# Mutating a nanobody against a Bacillota ACT domain-containing protein

The target is an ACT domain-containing protein from Bacillota, possibly a single domain of it: MFVNQIAVFLENSKGRLKECASVISNAGVDVVSMSIADTKDFGILRAITRDNAKAMKALKEAGFIVSSNDLIGALVEDRPGGLTEVLSTLDTAGIGIEYMYSFANIDAQNALILLKVDNEQLAIKVLKESGAKLVENKII

The starting binder is a nanobody (VHH): QVQLVESGGGLVQPGRSLRLSCAASGYKLSDELNAWYRQAPGKQRELVASIFVEDYTSYADSVKGRFTISRDNGKNTVYLQMNSLKPEDTAVYYCNVPELGYWGQGTQVTVSS

The target's site lies mostly on strands. It offers a hydrophobic patch (A7, F9 and I44, plus loop residues F42 and I65), the tyrosines Y99 and Y101, and charged residues including D41, R46, E98 and K116.

All structures and binding changes here are computed, not measured in the lab. Numbering runs sequentially along each chain rather than following an antibody scheme. Each mutant is made from, and compared with, the best nanobody so far: the incumbent.

## What does F52Y/E99I do?

Predicted affinity falls sharply. In the incumbent, CDR2's F52 rests on target A7, F9, I44 and I65, while CDR3's E99 lies against target A37 and I44 and forms a salt bridge with R46. The mutant cannot be placed reliably. It adds a hydroxyl at a greasy patch and removes a paired charge, and either could be costly.

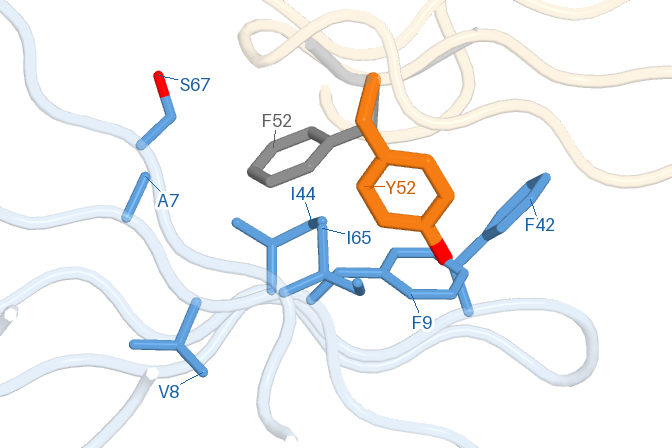
F52Y is overlaid on the earlier pose, with the old side chain gray, the new one orange and target residues, including F9, I44 and I65, blue. The close-ups each come from a single predicted structure, whose polar contacts are dashed; the text counts only contacts that most of the models share.

## How does L33I/F52L fare?

This pair is predicted to be strongly deleterious. CDR1's L33 normally meets target F42 and I44, sharing the hydrophobic patch with binder F52. Both replacements are nonpolar, yet no dependable pose emerges, which suggests that shape matters as well as hydrophobicity.

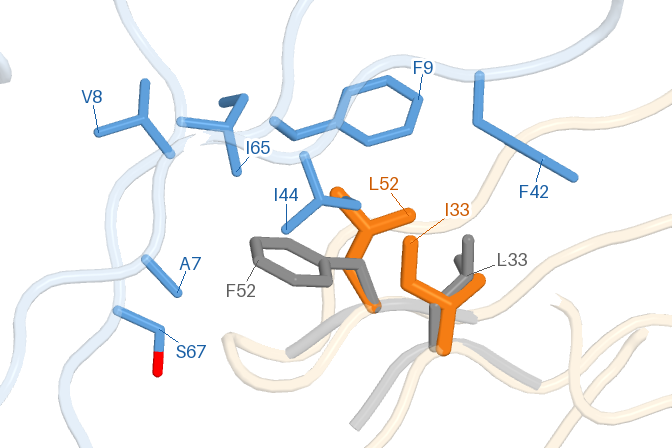
L33I/F52L is overlaid on the earlier pose near target F9, F42, I44 and I65.

## What about S30G/Y56H?

Predicted affinity decreases. CDR1's S30 has no consistent target contact, whereas CDR2's Y56 leans on target F9 and I65. Glycine may loosen the loop, or histidine may cover the patch less well, but the mutant's placement is too uncertain to tell.

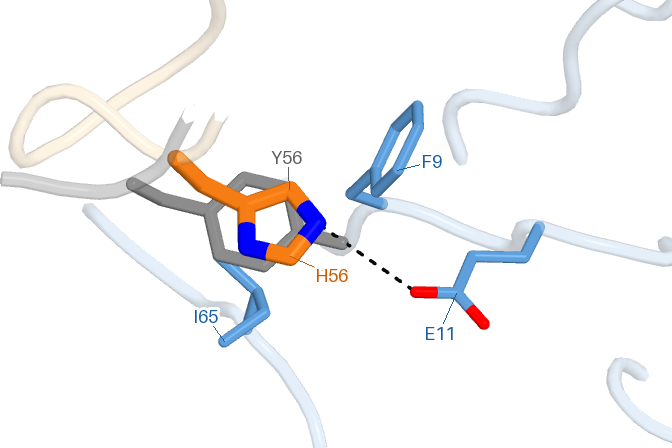
Y56H is shown with target F9, E11 and I65.

## What happens with Y56I/E99D?

Predicted affinity falls steeply, and the binding mode becomes unclear. Isoleucine removes the binder ring that lies on target F9 and I65. Aspartate keeps the negative charge but is one carbon shorter, so it may struggle to reach target R46. Neither mutation can be blamed alone.

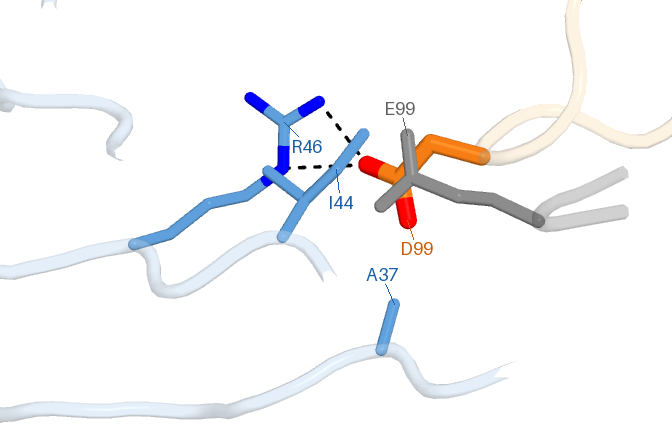
E99D is shown with target A37, I44 and R46.

## Does L33F change anything?

Yes, L33F is predicted to be deleterious. The binder's leucine fits against target F42 and I44, and a bulkier, rigid ring may crowd that spot. With no trustworthy pose for the mutant, this remains an inference.

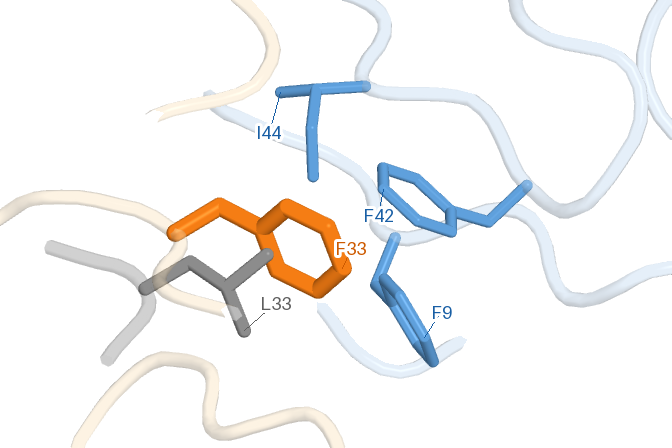
L33F appears beside target F9, F42 and I44.

## What does F52Y do alone?

Predicted affinity decreases, though less than with F52Y/E99I. The new contacts are unresolved, but the only addition is a hydroxyl. Burying it among target A7, F9, I44 and I65, whose side chains cannot hydrogen-bond, is a plausible cost.

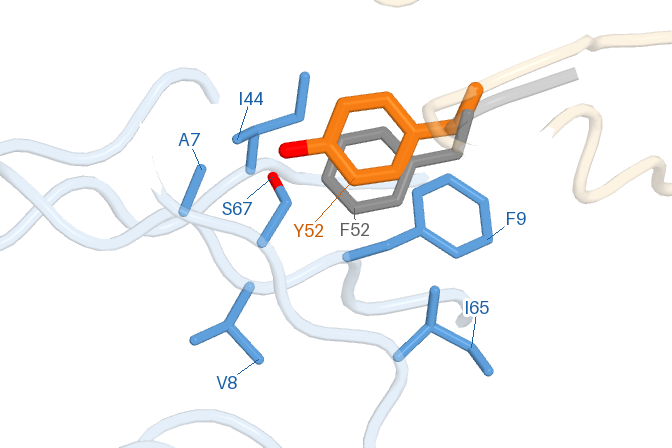
F52Y is shown among target A7, F9, I44 and I65.

## Where does Y27R/D31E lead?

These CDR1 mutations are predicted to be roughly neutral, so the starting design remains the incumbent. Binder Y27 rests against target E98. Arginine instead forms a salt bridge with it and a hydrogen bond to the backbone of target V117, but also approaches the target's positive K116. Binder D31 only grazes target S67, and E31 finds no lasting partner.

Elsewhere, binder Y102 gains packing and a hydrogen bond with target E98, while binder E32 loses its salt bridge to target R46 and binder F52 leaves target A7. The gains and losses may simply cancel.

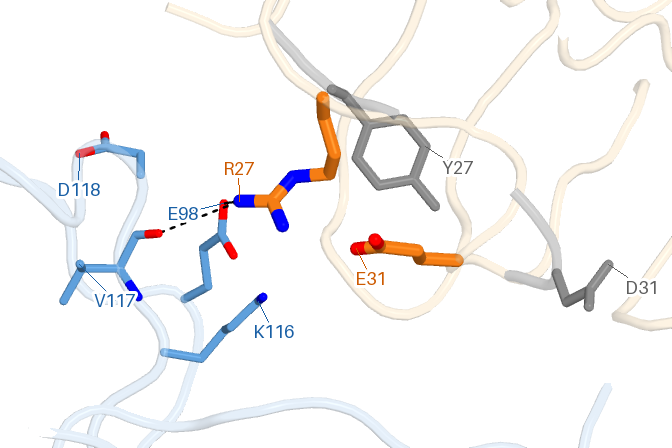
Y27R/D31E is shown near target E98, K116 and V117, with the old binder overlaid on the new pose.

## How does E32V fare?

Predicted affinity rises, and this mutant becomes the incumbent. The CDR1 residue gives up its salt bridge with target R46 and settles against target Y99, while the backbone of binder D31 gains a hydrogen bond to that arginine. Charged groups are costly to strip of water, so a nonpolar contact plus a backbone bond may be the better bargain.

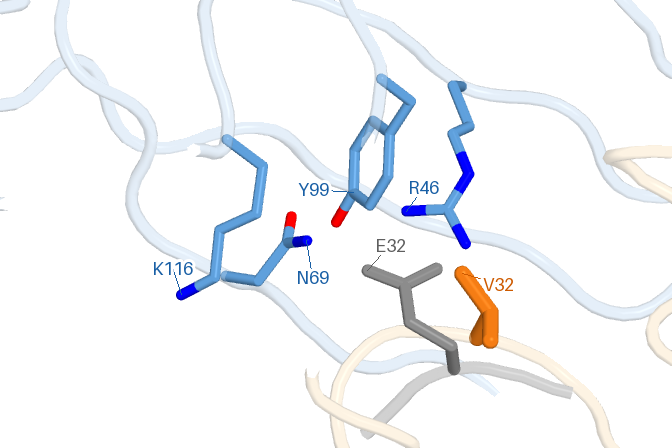
E32V appears with target R46, N69, Y99 and K116.

## What does Y27F do?

Y27F is predicted to be beneficial and is carried forward with E32V. Without its hydroxyl, the ring shifts from target E98 to Y99, probably a more suitable neighbor for a nonpolar group. Binder L100 also gains contact with target Y101. The improvement comes despite binder Y37 losing its hydrogen bond to target D41 and binder F52 losing touch with target A7.

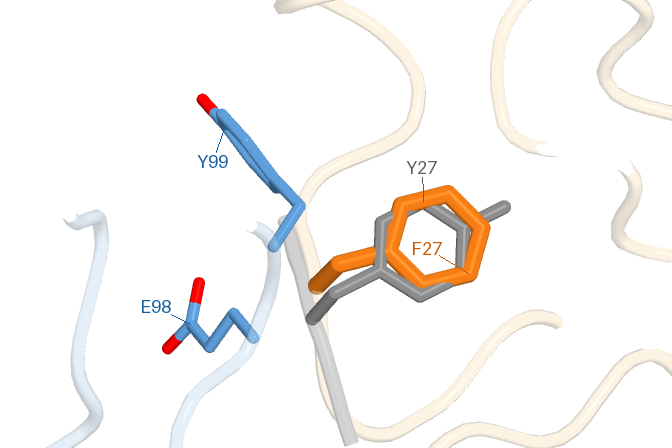
Y27F is shown beside target E98 and Y99.

## What about Y56H by itself?

Predicted affinity is essentially unchanged, and the incumbent keeps its tyrosine. Histidine covers the same target residues, F9 and I65, so either ring seems adequate. This casts suspicion on S30G in the earlier pair, although the incumbent has changed since then.

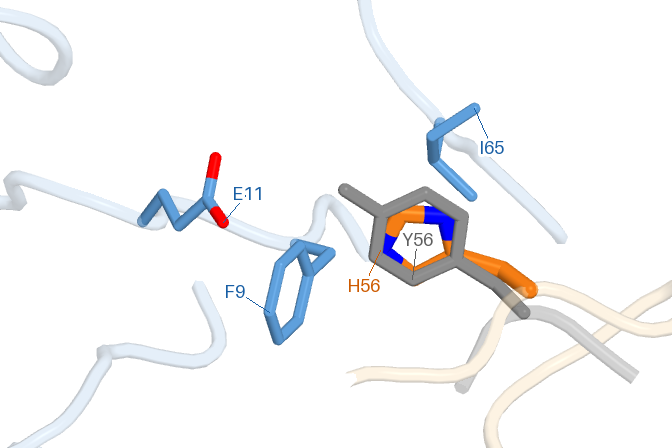
Y56H appears next to target F9, E11 and I65.

## How does F52M turn out?

Predicted affinity falls a long way. The incumbent's F52 sits on target F9 and I44, whereas the methionine mutant has no convincing pose. Methionine is hydrophobic but flexible. Taken with the tyrosine and leucine mutants, this suggests that the patch prefers a flat, wholly nonpolar ring.

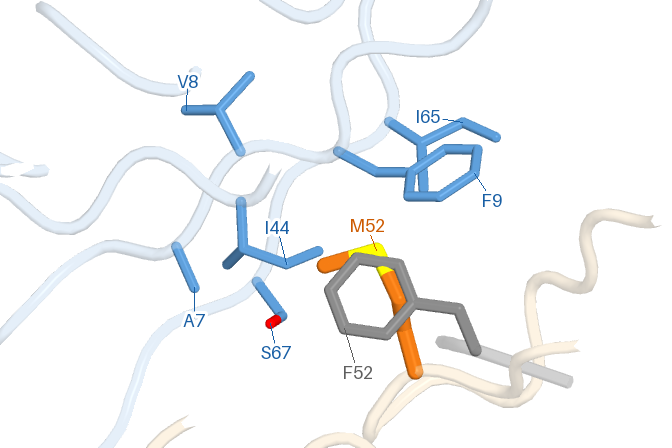
F52M is shown among target F9, I44, I65 and S67.

## What comes of L33F/E99V?

The combination is predicted to be severely deleterious, leaving the binder's placement uncertain. In the incumbent, L33 touches target F9, F42 and I44, and E99 meets target I44 and pairs with R46. L33F was already unfavorable in the starting design, and removing the salt bridge plausibly adds to the damage.

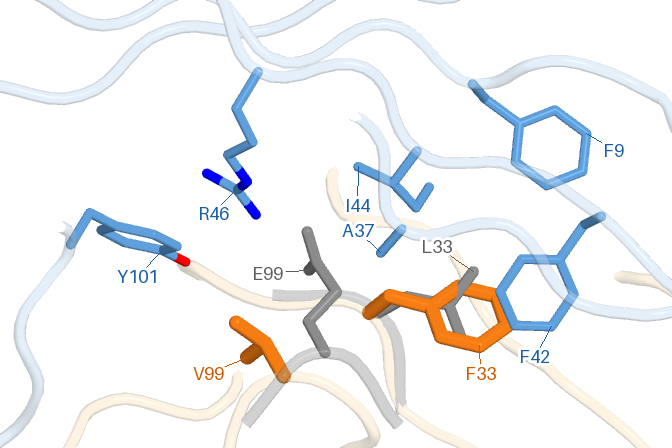
L33F/E99V is overlaid on the earlier pose near target F9, F42, I44 and R46.

## Does F27V make a difference?

Predicted affinity holds about steady, so the incumbent stays. Phenylalanine lies against target Y99, while valine merely brushes target E98. Binder L100 loses target Y101, and binder K28 nears the like charge of target K116. Perhaps in compensation, binder Y37 regains its hydrogen bond to target D41 and binder S50 meets target F42. Position 27 apparently does not need a ring.

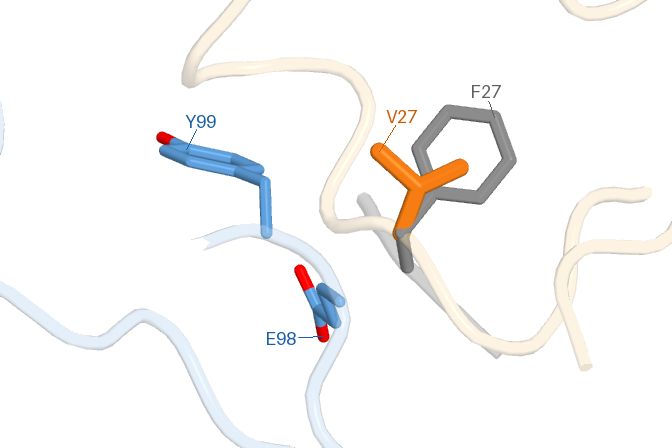
F27V is shown with target E98 and Y99.

## What happens with V53G/L100W?

Predicted affinity increases, and both mutations are kept. In CDR2, glycine retains only a trace of valine's contact with target S67. In CDR3, leucine touches target Y99 and Y101, while tryptophan engages just Y99.

Binder D31 gains contact with target N69, and binder Y37 both hydrogen-bonds to and rests on target D41. Binder Y102, however, loses a hydrogen bond to the backbone of target E98. The broad indole may suit the target's tyrosine, or glycine may let the binder settle differently, but the contacts do not decide between them.

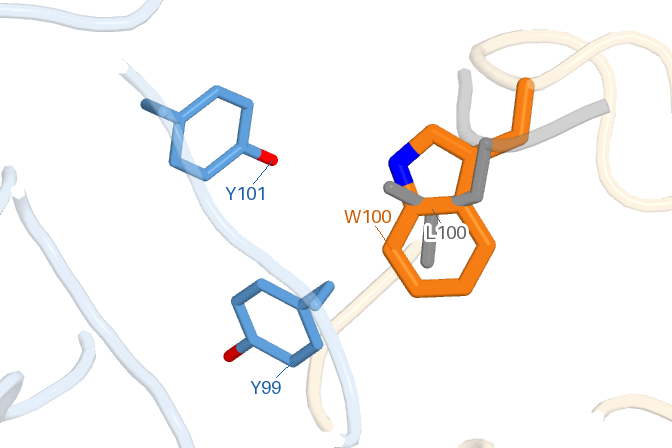
L100W appears beside target Y99 and Y101.

## How does F27L/K28T fare?

Predicted affinity rises, making this the new incumbent. Before the change, binder F27 only skims target E98, and binder K28 sits close to another positive charge, target K116. Leucine now nestles against target E98 and Y99. Threonine hydrogen-bonds to target E98 through both backbone and side chain and lies against K116, while binder A35 picks up target F42. Trading repulsion for hydrogen bonds is an appealing explanation, though the two mutations are not tested separately.

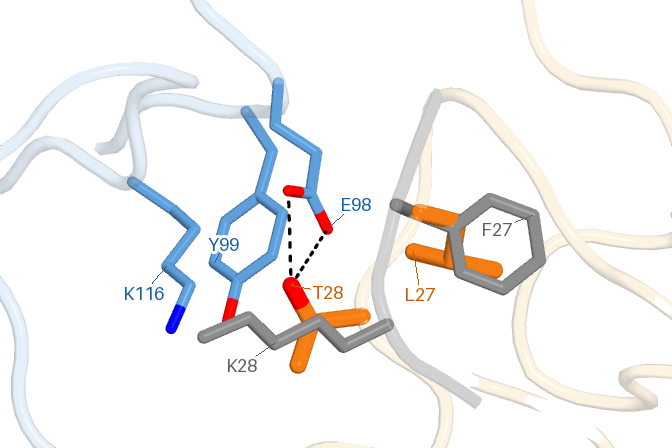
F27L/K28T is shown with target E98, Y99 and K116.

## The combined design: Y27L/K28T/E32V/V53G/L100W

The best design overall, with predicted affinity far above the start, is: QVQLVESGGGLVQPGRSLRLSCAASGLTLSDVLNAWYRQAPGKQRELVASIFGEDYTSYADSVKGRFTISRDNGKNTVYLQMNSLKPEDTAVYYCNVPEWGYWGQGTQVTVSS

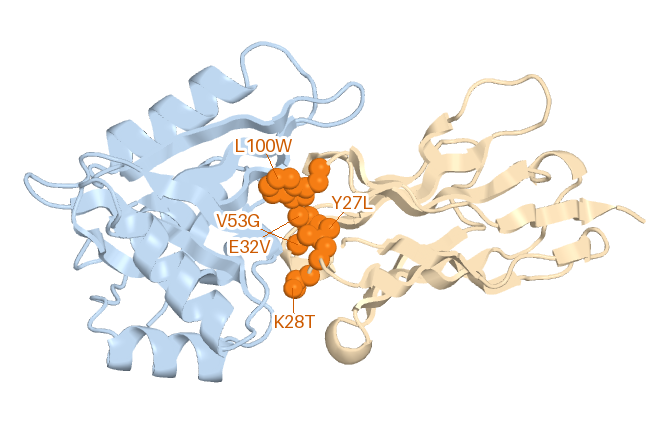
The final complex shows the target in pale blue, the binder in pale orange and the side chains that differ from the start as orange spheres.

## What does this target want from a binder?

The predictions favor a closely fitted cover for the target's hydrophobic patch around F9, F42, I44 and I65. On the binder, that means phenylalanine at 52, leucine at 33 and a ring such as tyrosine or histidine at 56. Binder A35, L47, S50 and P98 surround target F42, and framework Y37 hydrogen-bonds to target D41. Binder E99 appears worth keeping opposite target R46, though it is only ever changed alongside another residue.

Near target E98, Y99 and K116, the predictions favor nonpolar binder side chains at 27 and 32, although V32 shows no steady contact in the final complex. They also favor a small, neutral hydrogen-bonder at 28 and tryptophan at 100, each supported only as part of a pair. Binder D31 completes this region, hydrogen-bonding to target R46 and Y99 and forming a salt bridge with K116.

The binder changes that the predictions discourage are a hydroxyl or a flexible chain at 52, a bulky ring at 33 and, more tentatively, a shortened or missing acid at 99 or a positive charge beside target K116.